Substitutions in a minibinder against a thioesterase superfamily protein

An isoleucine on a strand of the target, a thioesterase superfamily protein, lay at the heart of the modelled site, flanked by phenylalanines and charged residues.

Target sequence: MTEFDALIGLRHSEQLVVEHKDTAAVYGSGALEVFATPAMIALMEKTCLMGVCDKIGEGNTTVGIAVNIKHLKASPVGSTIRCEAELVEVDRRRLVFEVKCFEDTTLVGEGIHERFVVESEKFMSKFK

Starting 77-residue binder: ESLKEIFKEAIESLLESGKVESMVLLPLKANVKGLNPEYFEIEPLGEKYAMVTLKKGAPEEAIDDYAEVLIKKYANQ

Both binder helices met this residue, target Ile65. All structures and binding changes were computed rather than measured. Each candidate was built from and compared with the best design so far, the reference. Substituted residues belong to the binder, and their contact partners to the target.

(1) Ser13Lys, Glu16Trp, Leu70Ser and Tyr74Asn were combined. Ser13 had hydrogen-bonded to Asp91 and Arg94, Glu16 had paired with Arg92, and Leu70 and Tyr74 had covered Val63 through Ile65. Predicted affinity fell sharply, and no reliable pose emerged. Lost hydrophobic cover may have contributed.

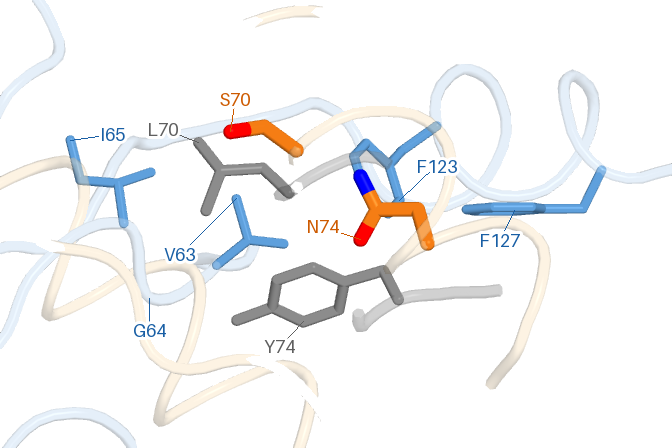
Tyr74Asn and Leu70Ser overlaid on the reference pose near Val63, Ile65 and Phe123, with old side chains gray, new ones orange and target residues blue. Each close-up shows one of several predicted models, with close polar atoms joined by dashes; a bond that most other predictions lack is treated as absent in the text.

(2) Glu9Lys and Lys73Gln replaced salt-bridge partners of Arg93 and Glu45, while Ala10Leu and Leu14Phe enlarged residues resting on Ile65. Carrying these, the modelled complex appeared far less stable. Its geometry was uncertain, but crowding and charge repulsion were plausible causes.

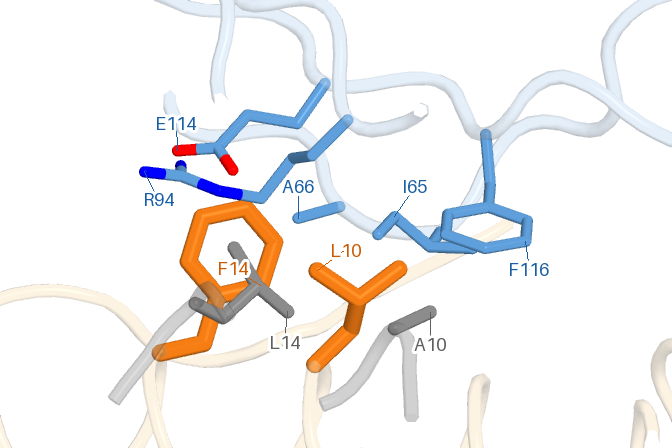
Leu14Phe and Ala10Leu near target Ile65, Glu114 and Phe116.

(3) Leu45Phe, Glu47Lys, Tyr49Trp and Leu70Met altered residues that between them touched Tyr27, Thr37, Pro38 and Ile65. They seemed to leave predicted affinity much lower. The binder could not be placed reliably, leaving the cause unresolved.

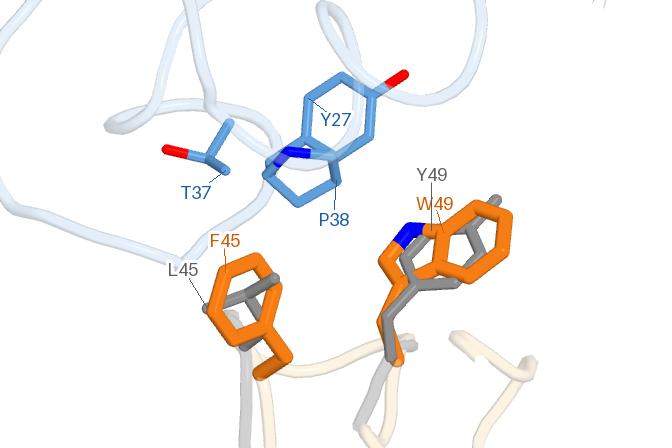
Leu45Phe and Tyr49Trp near target Tyr27, Thr37 and Pro38.

(4) Glu47Pro changed a loop residue whose backbone had hydrogen-bonded to that of Tyr27: predicted binding was about level with the reference. Proline lacked that bond but lay against Gly28, suggesting that the bond was dispensable or its loss offset.

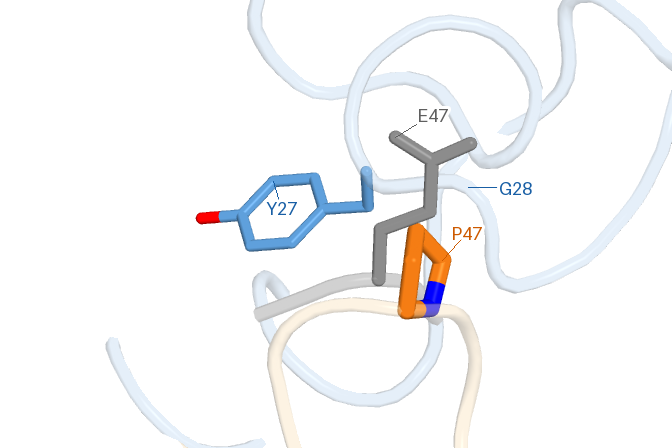
Glu47Pro beside target Tyr27 and Gly28.

(5) Through Met23Ser, the first strand exchanged a side chain that had touched Val67 and Asn68, and predicted affinity held steady. Serine kept the backbone hydrogen bond to Val67, so methionine's bulk probably added little.

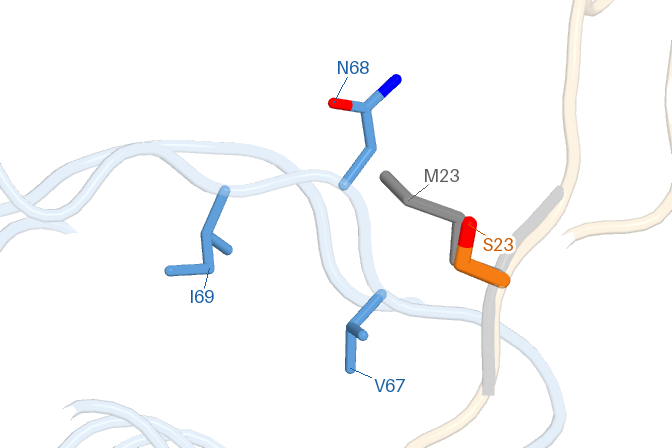
Met23Ser beside target Val67, Asn68 and Ile69.

(6) Leu14Lys replaced a first-helix residue lying against Ile65, Ala66, Arg94 and Glu114. With it, the modelled complex appeared more stable, and this candidate became the reference. Lysine gave up Ile65 and Ala66 but stayed against Arg94 and formed a salt bridge with Glu114. A long side chain with a positive tip probably suited this polar edge better than leucine.

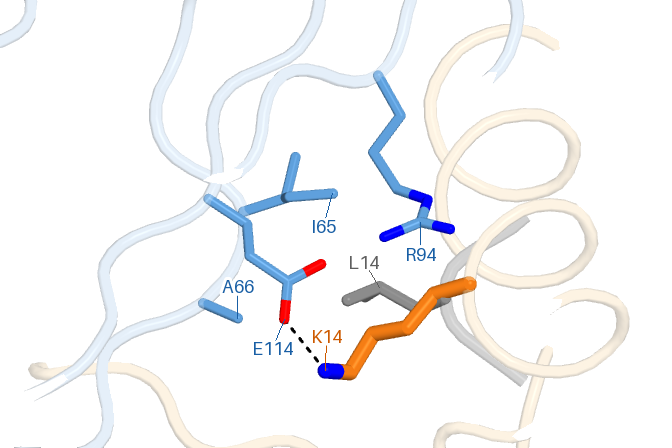
Leu14Lys among target Ile65, Ala66, Arg94 and Glu114.

(7) Met23Ser, Glu47Asn, Tyr49Phe and Ile71Val changed residues then touching Val67, Gly28, Tyr27 and, marginally, Phe127, respectively. They seemed to leave predicted affinity higher, and all were carried forward. Phe49 still met Tyr27 and Pro38, Ser23 kept its backbone bond, and Val71 had no persistent partner. These contacts did not explain the gain.

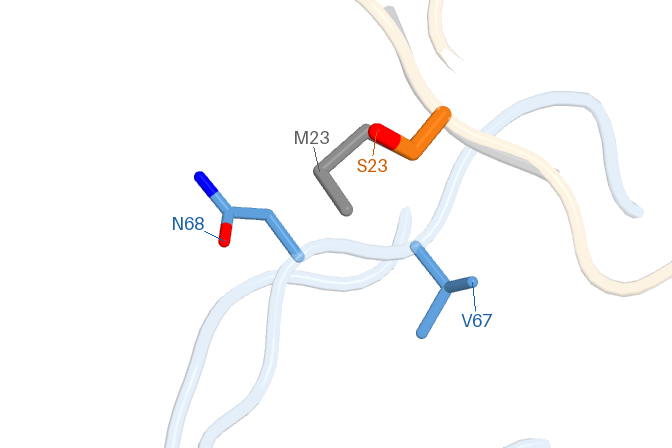
Met23Ser beside target Val67 and Asn68.

(8) Ser13Gln, Lys14His, Glu21Lys and Leu45Asp altered, respectively, the partners of Asp91 and Arg92, of Glu114, of Asn68 (faintly) and of Pro38: predicted binding was far below the reference. His14 made a hydrogen bond in place of the Glu114 salt bridge, and Asp45 set a charge against nonpolar Pro38. Either could have been costly.

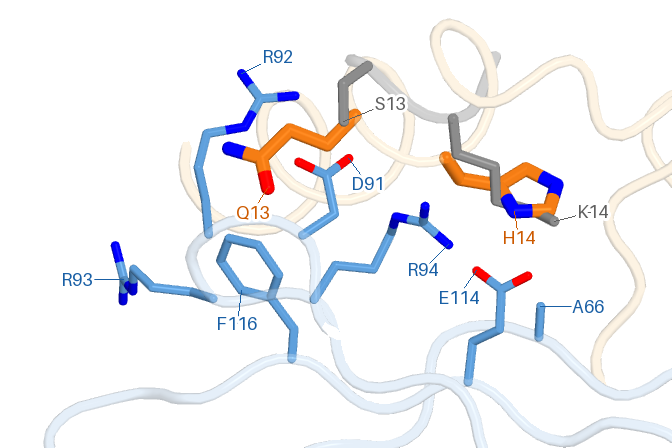
Ser13Gln and Lys14His near target Arg92, Glu114 and Phe116.

(9) Glu9Ile, Lys14Arg, Lys73Arg and Tyr74Asn modified both helices. Glu9 and Lys14 had paired with Arg93 and Glu114, Lys73 had grazed Glu45, and Tyr74 had covered Val63, Phe123 and Phe127. Predicted affinity fell. Both arginines formed salt bridges, but the Arg93 pairing vanished and Asn74 touched only Phe123, losses that may have outweighed the gains.

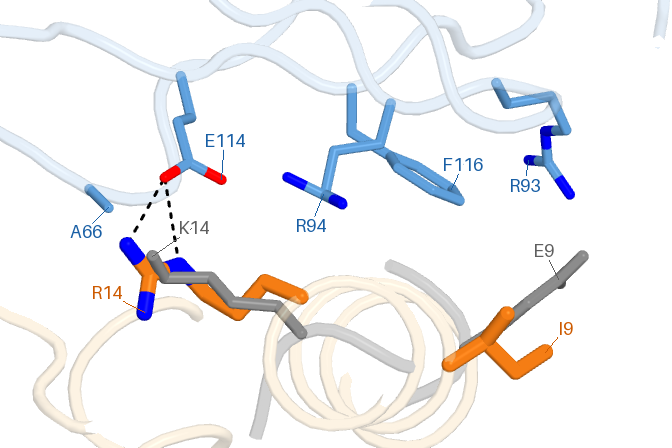
Lys14Arg and Glu9Ile near target Arg93, Glu114 and Phe116.

(10) Glu1Gln, Leu3Pro, Ala10Gly and Lys14His came together. Glu1 and Lys14 had paired with Lys122 and Glu114, Leu3 had met Phe123, Lys126 and Phe127, and Ala10 had rested on Ile65 and Phe116. The modelled complex appeared far less stable. Pro3 kept leucine's partners, but both salt bridges disappeared and Gly10 made only glancing contact. Glycine may also have loosened the helix.

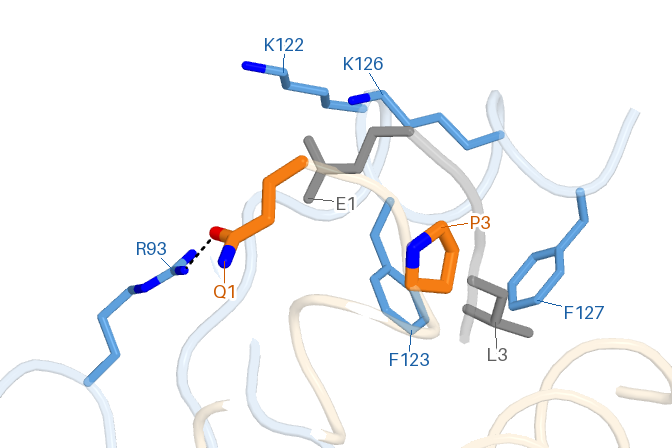
Leu3Pro and Glu1Gln near target Lys122, Phe123 and Phe127.

(11) Glu1Tyr, Leu3Gln, Phe7Leu and Lys48Ile replaced the partner of Lys122, two residues against Phe123, and a loop residue brushing Val26 and Tyr27. They seemed to leave predicted affinity much lower. No dependable pose was found; weaker hydrophobic packing around Phe123 was one possible cause.

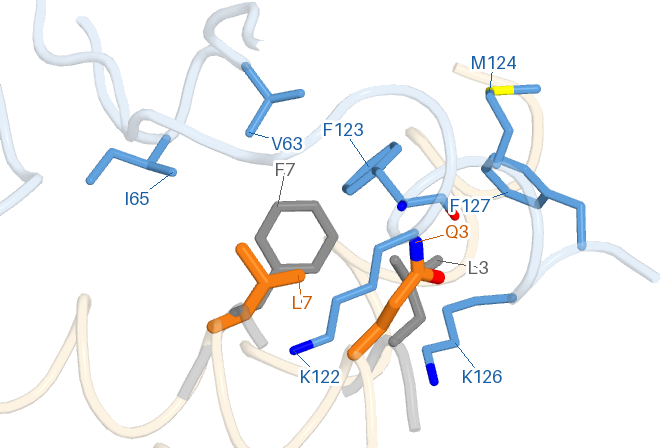
Leu3Gln and Phe7Leu overlaid on the reference pose near target Ile65, Phe123 and Phe127.

(12) Ile6Phe, Phe7Tyr, Ala10Trp and Ser22Ile enlarged three helix residues covering Ile65, Phe116 and Phe123, and one skimming Ile65 and Ala66: predicted binding dropped steeply. The binder's placement was uncertain, perhaps because this closely fitted surface had no room for so much bulk.

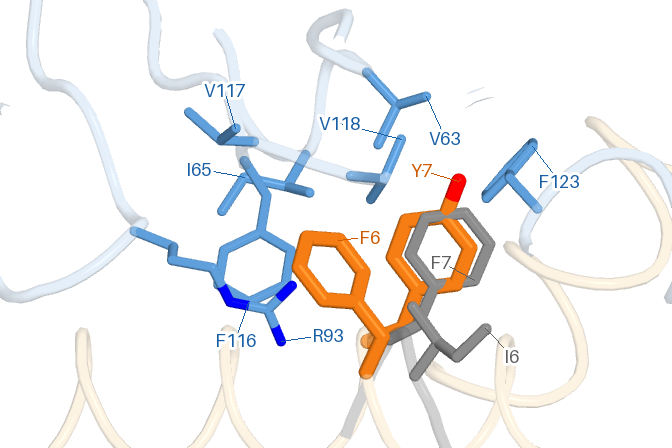
Phe7Tyr and Ile6Phe overlaid on the reference pose near target Ile65, Phe116 and Phe123.

(13) Ser2Thr, Leu3Pro, Ser13Met and Lys73Arg modified the binder. Ser2 and Lys73 had grazed Lys126 and Glu45, Leu3 had met Phe123 and Phe127, and Ser13 had hydrogen-bonded to Asp91 and Arg92. Predicted affinity rose, making this candidate the reference. Met13 lay against Arg92 and Phe116, Arg73 paired with Glu45, and binder Glu16 regained its Arg92 salt bridge, while Thr2 and Pro3 kept the earlier contacts. Added packing and charge pairing probably helped, although no substitution was isolated.

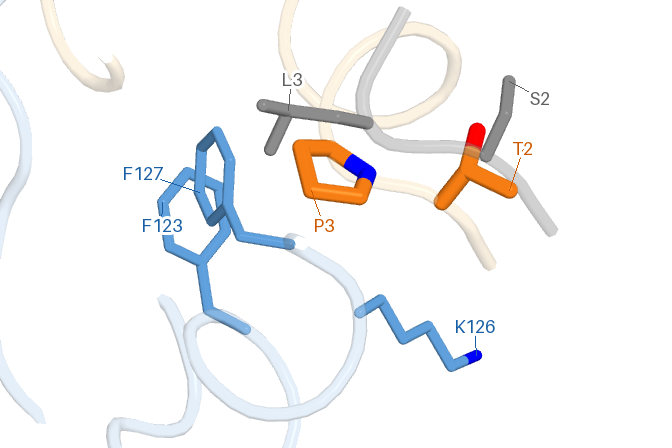
Leu3Pro and Ser2Thr beside target Phe123, Lys126 and Phe127.

(14) Glu1Tyr, Ile6Glu, Glu16Asp and Lys48Val changed residues contacting Lys126, Phe116, Arg92 and Val26, respectively. Carrying these, the modelled complex appeared less stable. Glu6 paired with Arg93 but left Phe116, the shorter Asp16 no longer held Arg92, and Val48 lacked lysine's hydrogen bond to Val26. The new pairing apparently did not repay these losses.

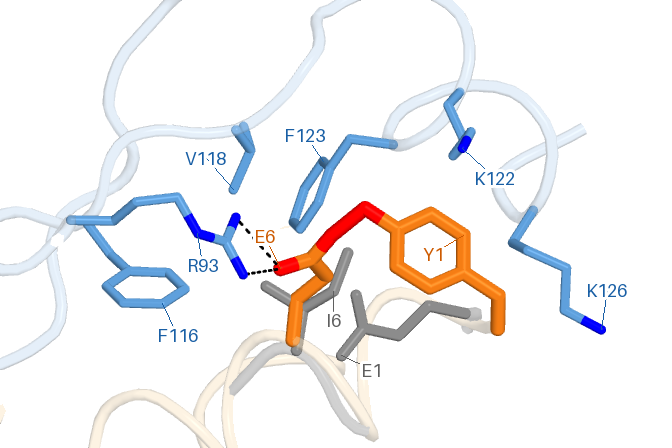
Ile6Glu and Glu1Tyr near target Arg93, Phe116 and Lys122.

(15) Pro3Leu, Met13Ala, Leu25Phe and Phe49Tyr altered residues resting on Phe123, Phe116, Ile41 and Tyr27, respectively. They seemed to leave predicted affinity much lower. Ala13 and the unchanged binder Ile6 both lost Phe116, while the other substituted positions kept their partners. Uncovering Phe116, or crowding at binder position 25, may have been responsible.

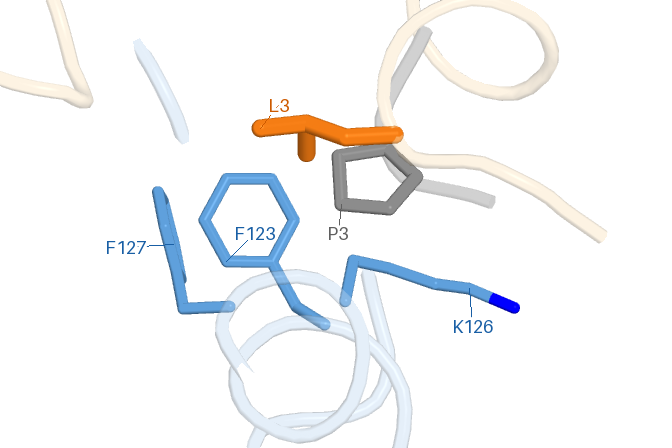
Pro3Leu beside target Phe123, Lys126 and Phe127.

(16) Phe7Tyr, Glu16Ala, Gly46Ala and Asn47Ser changed a residue against Val63, Ile65 and Phe123, the partner of Arg92, and two loop residues by Gly28: predicted binding was essentially flat, and the reference stood. Tyr7 kept phenylalanine's contacts and Ala46 met Tyr27, perhaps offsetting the lost Arg92 salt bridge and Gly28 backbone bond.

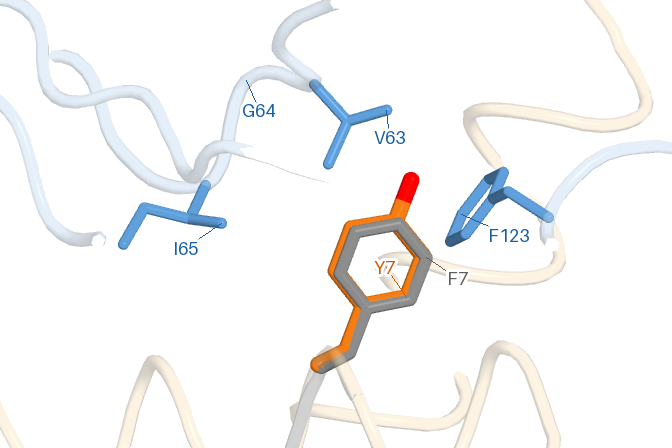
Phe7Tyr among target Val63, Gly64, Ile65 and Phe123.

Candidate 13 was best overall and was predicted to bind far better than the starting design. It carried Ser2Thr, Leu3Pro, Ser13Met, Leu14Lys, Met23Ser, Glu47Asn, Tyr49Phe, Ile71Val and Lys73Arg.

Final sequence: ETPKEIFKEAIEMKLESGKVESSVLLPLKANVKGLNPEYFEIEPLGNKFAMVTLKKGAPEEAIDDYAEVLVKRYANQ

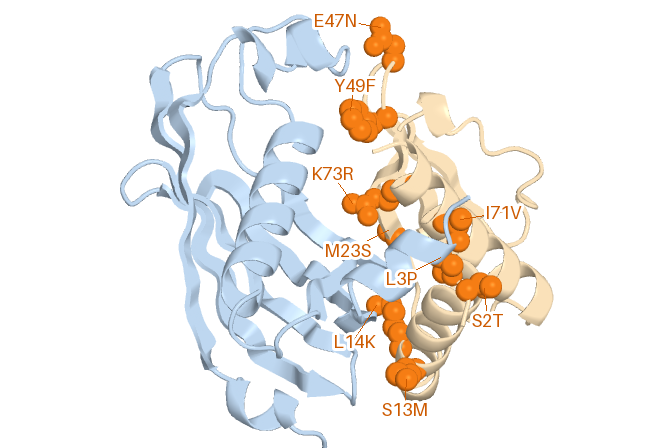
The final complex, with the target pale blue, the binder pale orange and side chains differing from the start as orange spheres.

The predictions favored a closely fitted hydrophobic center over target Val63, Ile65, Phe116, Phe123 and Phe127. The binder supplied aromatic rings at positions 7 and 74, a small alanine at 10, and nonpolar side chains at 3, 6, 13 and 70. Binder Leu25 and Phe49 covered a second patch around target Pro38.

At the rim, the predictions favored complementary charges, most clearly binder Lys14 opposite target Glu114 and, less directly, Glu9 opposite Arg93 and Arg73 opposite Glu45. Binder positions 23 and 47 tolerated quite different side chains. Changes to avoid, all inferred from combined substitutions, were bulk or glycine at binder position 10, histidine at 14, and polar replacements at 3, 6, 45, 70 and 74.